# Minibinder design against the small subunit of 3-isopropylmalate dehydratase

This site on the small subunit of bacterial 3-isopropylmalate dehydratase posed a problem of mixed chemistry. Its mostly helical surface set nonpolar side chains among arginines, lysines and glutamates, so a binder had to cover greasy patches while leaving nearby charges with either water or a partner.

Target sequence: MSGRVFVFGDDIDTDQLAPGQYMKGGLDMLAAHCLEGPRPDFASTVRPGDVVVAGRNFGMGSSREQAAEALKHLGVAGVVARSFAGIFYRNAINLGLPVLVAKDLDAVHDGDVAEFDVEGGELRLVNTNRTVRLEPLPDNLKRMLADGGLVPHLKKRFAAERDKETST

Starting binder: QLPYSIRVVDVAEGPDDAVTFDVDLTSHVGDAEELRRLARLIRDHIAENADFFGRNATLRFTRTV

The two are predicted to dock like this:
């Protein structure tokens, strides 16, 4: 339901998210070093359901999908940022990692406890009883995220069409 | 001889390229008719979501040898 908020600054890049030196070690190794530059204890303290909050240009840099994949592997419920690099945004949605924009994050502090409502477009800060409004995702992107990303979504659609054709 | 396998993968943009979207259909590939049906479904999905995929989004089928 709720998770801990980890706050980062502007310009978090793909080298910080998925350091190149660990790319050969597999996803477990890569995730263990996710964001270790700006937050050395991130991978060892983050738990499933926790939320990453950041500033402008989250995911800037190279096109590596492993940047979004590492966060998902750690169980991050999603990322809320002032803005995202376009390639990272697409990779995140396709991999089933929620990414939502917030114009105003002034109420959010590191260590807050939040309920992340992707459908409703809200980050509810349980510990301070404040709500941060997020820019809502288009419905088609919400559906893809709800199914776990593009591949699960397409598999679900194809199975549904096949079942209709075989129903009596 | 085994049929070709197709996977869905997400390919990020190059510096000057349109967004490319590779699709691996290994878990859904049965016969040639099912492949054509699935290809049509994916092309329709891309068209329905052009606001996300962009105007020049490309669908490629990736095969394994």
């Amino acid at each position: 339901m709720s998770g801990r908020v980890f706050v980062f600054g502007d310009d978090i890049d793909t080298d910080q998210l998925a350091p190149g030196q660990y790319m050969k070690g597999g996803l477990d190794m890569l995730a263990a070093h996710c964001l270790e530059g700006p937050r050395p204890d991130f991978a060892s303290t983050v738990r499933p359901g926790d939320v990453v909050v950041a500033g402008r240009n989250f995911g800037m840099g190279s096109s590596r999908e492993q940047a979004a994949e590492a966060l998902k592997h750690l169980g991050v419920a999603g990322v809320v940022a002032r803005s995202f690099a376009g390639i990272f945004y697409r990779n995140a949605i396709n991999l089933g990692l929620p990414v939502l924009v917030a114009k105003d994050l002034d109420a959010v502090h590191d260590g807050d406890v939040a309920e992340f409502d992707v459908e409703g477009g809200e980050l509810r800060l349980v510990n301070t009883n404040r709500t941060v409004r997020l820019e809502p995702l288009p419905d088609n992107l919400k559906r893809m995220l709800a199914d776990g990303g593009l591949v699960p979504h397409l598999k679900k659609r194809f199975a549904a069409e096949r079942d209709k054709e075989t129903s009596t | 001889q085994l049929p070709y396998s197709i996977r869905v993968v997400d390919v990020a943009e190059g510096p000057d390229d349109a967004v490319t979207f590779d699709v691996d259909l290994t878990s859904h590939v049965g016969d040639a008719e099912e492949l054509r049906r699935l290809a049509r479904l994916i092309r329709d999905h891309i068209a329905e979501n052009a606001d996300f995929f962009g105007r020049n989004a490309t669908l490629r089928f990736t095969r394994t040898v």

All structures and effects on binding described here were a prediction model's estimates, presumably sensible but never measured.

In the starting complex, the first helix of the 65-residue binder lay along the target's C-terminal helix, from Leu150 to Glu165. The binder's sheet reached target Ile87 and Arg90, and the loop after its helix met the surface around target Ile93 and Leu141.

## The second strand of the sheet

The first design, Ser27→Tyr, was predicted to improve binding. Neither side chain made a lasting target contact from this position on the second strand. Elsewhere, binder Phe52 gained a backbone hydrogen bond to target Arg90 and lost touch with Met144, while binder Phe21 left target Leu150. Any benefit was presumably indirect. Tyr27 was carried forward in the running best.

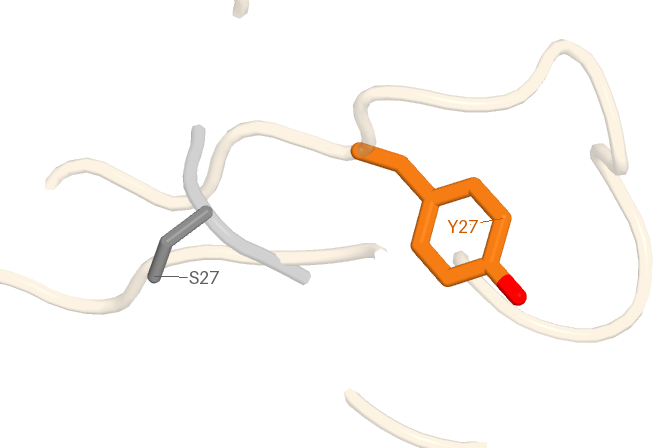
Ser27→Tyr, with the old binder overlaid on the new pose, the old side chain gray and the new one orange; target residues, otherwise blue, are too distant to appear. Dashes in these pictures mark polar contacts in a single prediction; the text goes by what most predictions agree on, which may be fewer bonds.

With Phe21→Arg, computed binding went down sharply. In the running best, this second-strand phenylalanine rested against target Arg90, whereas the variant could not be placed reliably on the target. An aromatic ring can lie against an arginine, but a second positive charge there would probably be repelled.

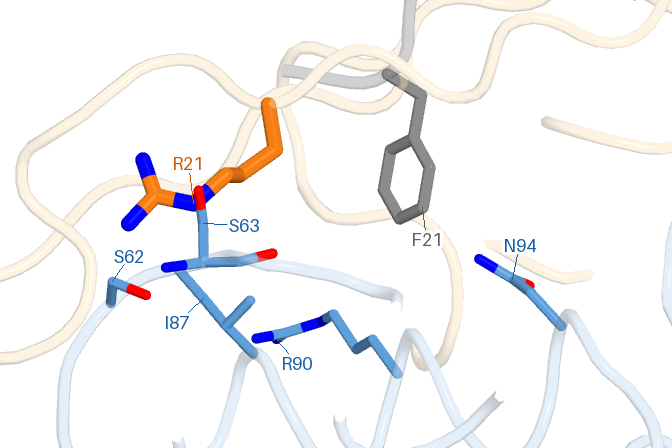
Phe21→Arg overlaid on the earlier pose, near target Ser63, Ile87, Arg90 and Asn94.

Phe21→Asn also came out far behind in the prediction, again without a dependable binding arrangement. Since asparagine is neutral, repulsion from target Arg90 could not explain both results. The likelier common cause was the loss of a large nonpolar ring, which may have supported the binder's own fold as well. Phe21 stayed.

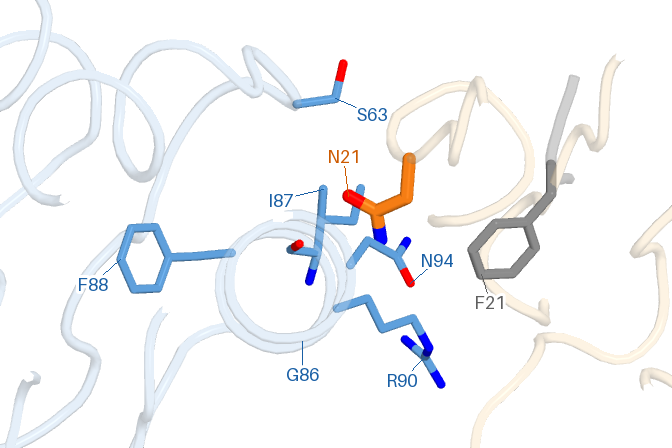
Phe21→Asn overlaid on the earlier pose, with target Ile87, Phe88, Arg90 and Asn94 among the residues drawn.

## The helix facing target Phe158

Leu38→Phe, in the binder's first helix, was predicted to impair binding. Both side chains lay against target Phe158, so the larger ring found no additional partner. Two aromatic rings pair well only in a suitable geometry, and leucine may simply have fitted the space better.

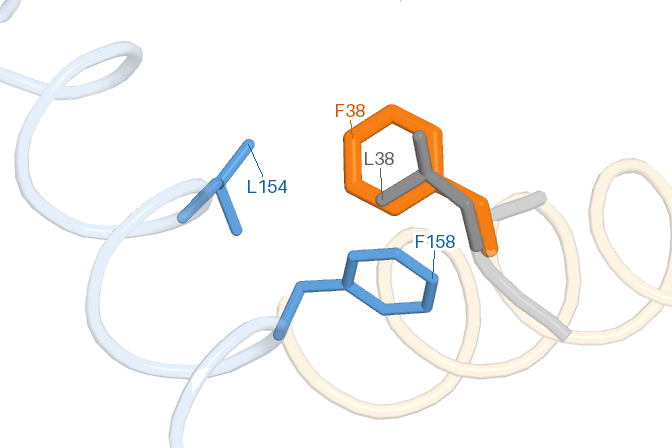
Leu38→Phe beside target Leu154 and Phe158.

A design combining Tyr4→Ile, Arg37→Met and Leu38→Tyr was inferior by the score. On the first strand, Ile4 lost the tyrosine's contact with target Phe158. In the helix, Tyr38 still met that ring, and Met37 leaned on target Glu161 where arginine had only grazed Phe158 and Glu165. Binder Leu2 and Ile6 picked up contacts with Phe158 and binder Arg40 formed a salt bridge with Glu161, but binder Leu41 lost target Arg157. The new contacts evidently did not compensate, though no single edit could be blamed. None was kept.

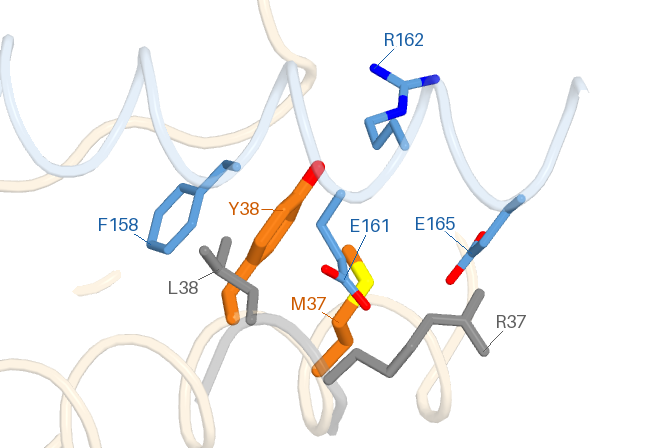
Arg37→Met and Leu38→Tyr with target Phe158, Glu161, Arg162 and Glu165.

## The binder's N-terminus and periphery

Together, Leu2→Asp, Asp10→Asn and Glu33→Asp were predicted to be advantageous. In the N-terminal loop, leucine had rested against target Lys155, and aspartate formed a salt bridge with it instead. Position 10 on the first strand only brushed target Ser63 before and after, and position 33 in the helix had no regular partner. The new charge pair was the most visible explanation, but it was never tested alone. All three edits entered the running best.

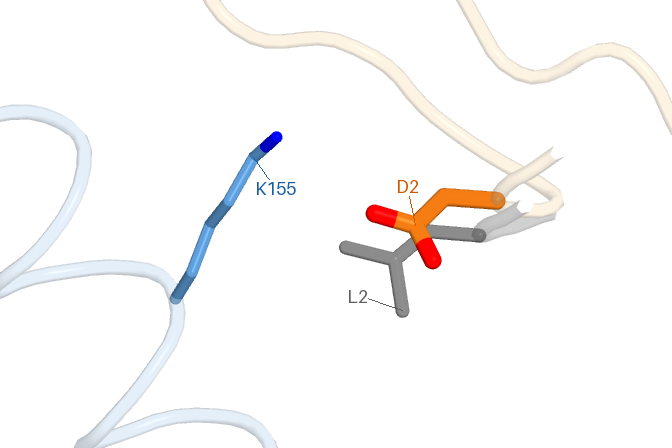
Leu2→Asp next to target Lys155.

Asn56→Arg came out behind in the prediction and was dropped. Neither residue engaged the target steadily from this third-strand position, so the contacts did not explain the result.

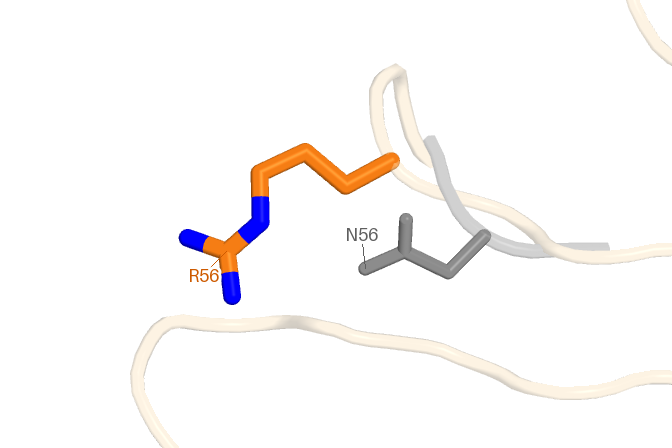
Asn56→Arg, with the old binder overlaid on the new pose and no target residue near enough to draw.

## Along the target's C-terminal helix

The combination of Arg37→Met, Leu41→Arg and Phe53→Ser was predicted to be severely damaging. Beforehand, binder Arg37 had paired with target Glu165, Leu41 had nestled among target Arg157, Phe158 and Glu161, and Phe53 in the loop had covered target Leu150. The variant yielded no trustworthy complex. Removing a salt bridge and two nonpolar contacts at once plausibly cost too much, but their shares could not be separated.

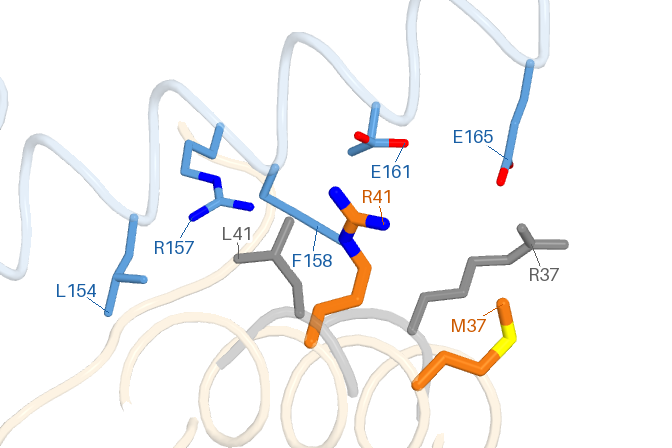
Leu41→Arg and Arg37→Met overlaid on the earlier pose, with target Leu154, Arg157, Phe158, Glu161 and Glu165.

Glu34→Gln, Leu38→Thr and His45→Ser, made together, sent computed binding far down. The original residues ran along one face of the binder's helix: Glu34 paired with target Arg162, Leu38 touched target Phe158, and His45 lay on target Leu154 while hydrogen bonding to Arg157. The variant's placement was uncertain. Neutralizing one end of this face and shortening side chains farther along probably left it a poorer match for the opposing helix.

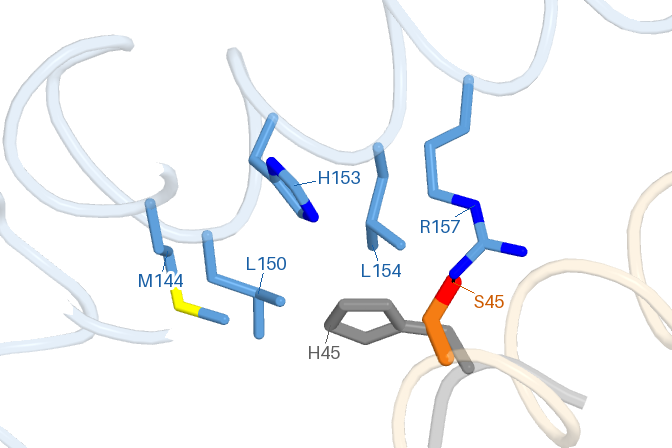
His45→Ser among target Met144, Leu150, His153, Leu154 and Arg157.

The design carrying Asp2→Asn, Leu38→Tyr and Asp51→Ile was far inferior by the score, and its position on the target was unresolved. It removed the charge that had paired with target Lys155, enlarged the residue facing target Phe158, and put a nonpolar group where the loop had skimmed target Asn140. Any of these could have contributed, although the outcome agreed with the earlier setbacks for aromatic rings at position 38.

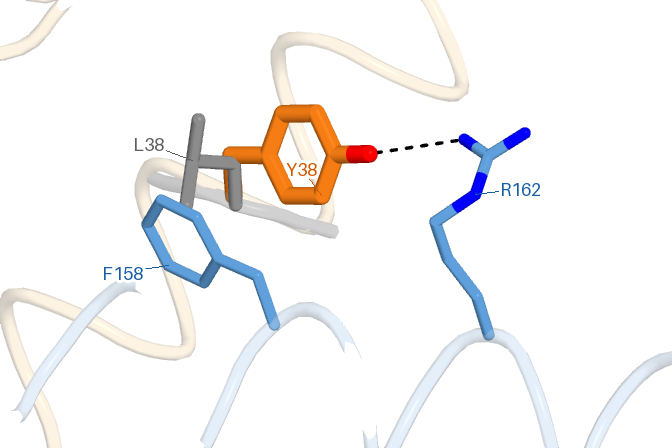
Leu38→Tyr with target Phe158 and Arg162.

On its own, Tyr4→His was predicted to impair binding greatly. Tyrosine had reached from the first strand across both target Lys155 and Phe158. Histidine kept only Phe158, and farther along the strand binder Val11 lost target Arg90. The smaller, more polar ring seemed unable to span the two target side chains, which may have altered how the whole strand sat. The running best remained the one established with Asp2, Asn10 and Asp33.

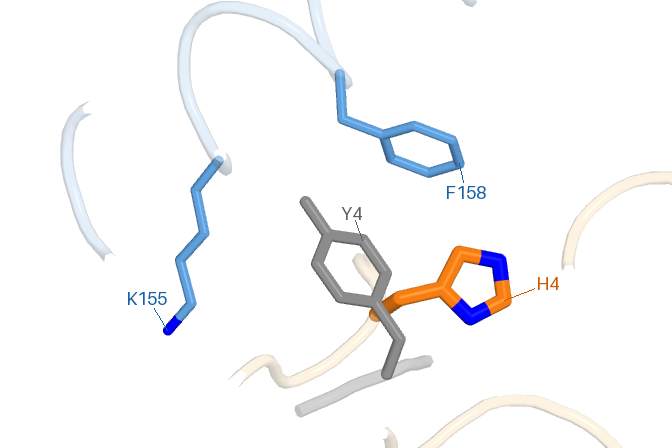
Tyr4→His beside target Lys155 and Phe158.

## The binder's loop and the helix leading into it

Computed binding went down with Asp51→His. The loop aspartate had made only glancing contact with target Asn140, whereas histidine formed a hydrogen bond to it. The contacts therefore did not account for the decline. In general, an exposed hydrogen bond competes with water and need not bring a net gain. Asp51 was retained.

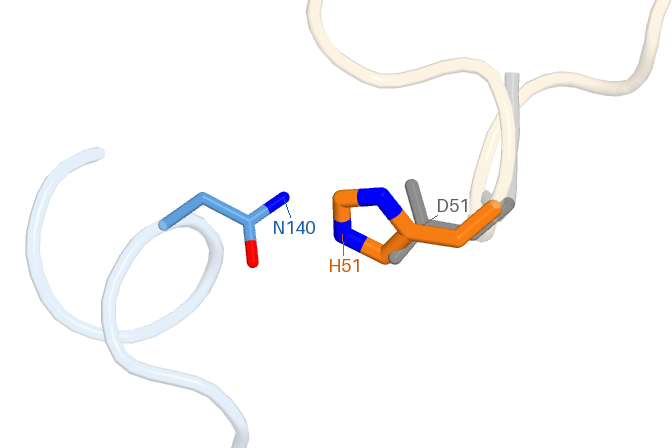
Asp51→His near target Asn140.

Leu41→Ala was predicted to be damaging. From the middle of the helix, leucine had bridged target Arg157, Phe158 and Glu161. Alanine lost Phe158 and scarcely reached the other two, and binder His45 lost its hydrogen bond to Arg157. Long charged side chains have nonpolar stems, and leucine's bulk apparently served to cover these along with the neighboring ring. Leucine was kept.

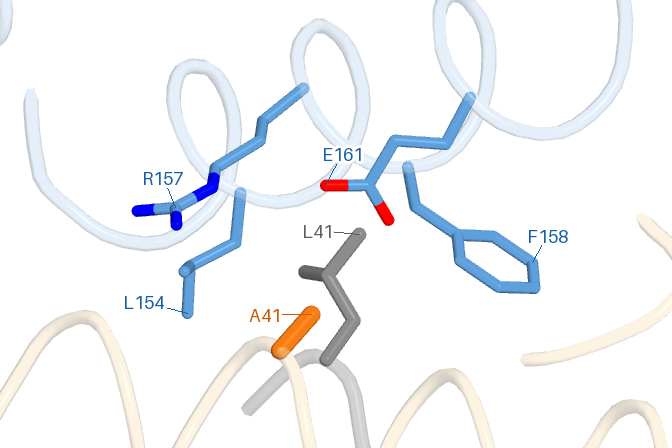
Leu41→Ala facing target Leu154, Arg157, Phe158 and Glu161.

Phe52→Met came out behind the running best in the prediction. The loop phenylalanine had sat among target Tyr89, Arg90, Ile93 and Leu141. Methionine preserved the backbone hydrogen bond to Arg90 and most of the packing, but lost Tyr89. This suggested that a broad, rigid ring filled the site better than a flexible nonpolar chain.

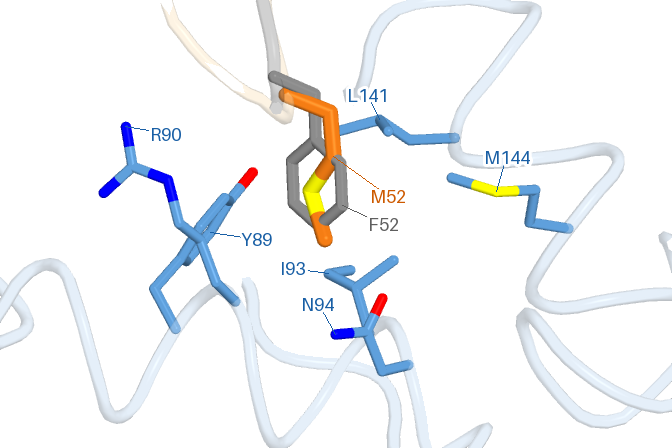
Phe52→Met among target Tyr89, Arg90, Ile93, Asn94, Leu141 and Met144.

Combining Val11→Glu, Val19→Tyr and Phe52→Ser was predicted to impair binding heavily. All three original residues had touched target Arg90, the valines from the first and second strands, and Val11 had also met target Ile87. No credible docking emerged for the variant. Loss of the ring at position 52 fitted the methionine result, but the added charge and bulk on the sheet could have mattered too. The edits were discarded.

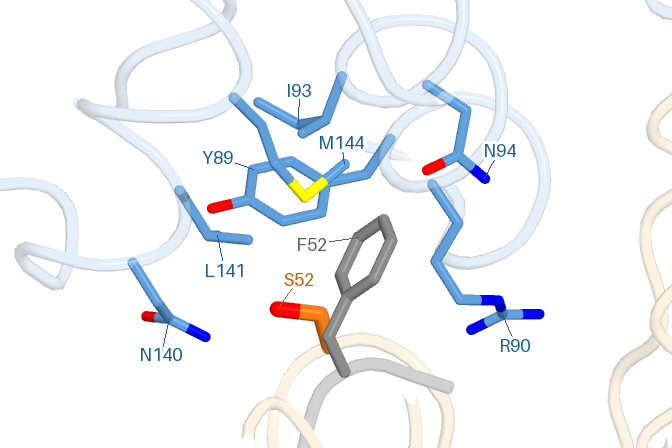
Phe52→Ser with surrounding target residues, including Tyr89, Arg90, Ile93 and Leu141.

Ile46→Val was far superior by the score and was kept. Neither residue at this helix position held a contact with the target, and the differences appeared along the first strand. Binder Val8 gained target Leu150, Val9 gained target Glu65 and Asn10 gained target Ile87, while Val11 gave up target Arg90. Removing a single carbon may have adjusted the binder's internal packing and let the sheet settle differently against the target.

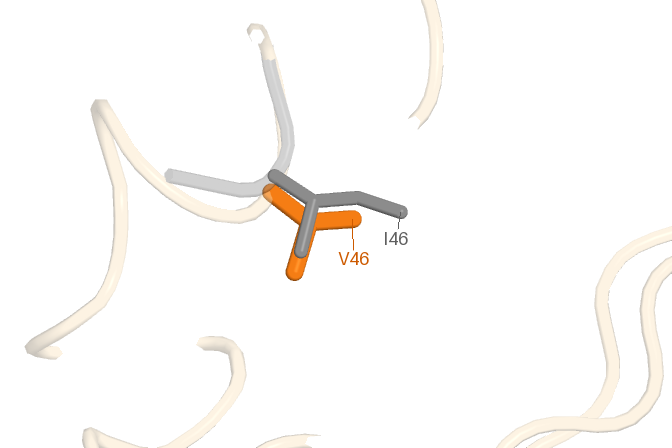
Ile46→Val, with no target residue within drawing distance.

## The whole interface

The overall best design carried Leu2→Asp, Asp10→Asn, Ser27→Tyr, Glu33→Asp and Ile46→Val. It came out far ahead of the starting binder in the prediction, and its interface was modelled with confidence.

Final binder: QDPYSIRVVNVAEGPDDAVTFDVDLTYHVGDADELRRLARLIRDHVAENADFFGRNATLRFTRTV

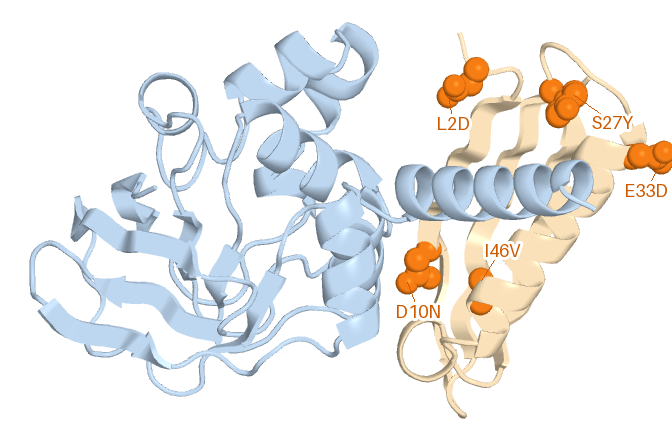
The final complex, with the target pale blue, the binder pale orange and the side chains that differ from the start shown as orange spheres.

## What the target asked of a binder

Along the target's C-terminal helix, the predictions favored closely fitted nonpolar side chains. Binder Tyr4 spanned target Lys155 and Phe158, while Leu38 and Leu41 gathered around the same ring. Single edits supported tyrosine over histidine at 4, leucine over phenylalanine at 38, and leucine over alanine at 41. Binder His45 and Phe53 extended the cover to target Leu154 and Leu150, though both were edited only in combinations.

Around target Arg90, the predictions favored aromatic rings at binder positions 21 and 52, with Phe52 also reaching target Tyr89, Ile93 and Leu141. In the final model, binder Asn10 and Glu13 answered the arginine's polar end with a hydrogen bond and a salt bridge.

At the rim, the best design matched charges: binder Asp2 with target Lys155, Glu34 with Arg162, Arg37 with Glu165, Glu48 with Arg157, and Arg7 with Glu65. No design isolated the value of any one pair.

The predictions argued against making the central nonpolar residues small or polar, enlarging position 38, or assuming that an added hydrogen bond would help. They also favored Tyr27 and especially Val46, neither of which steadily touched the target. Positions behind the interface therefore merited exploration, although Asn56→Arg showed that such edits could also lower computed binding.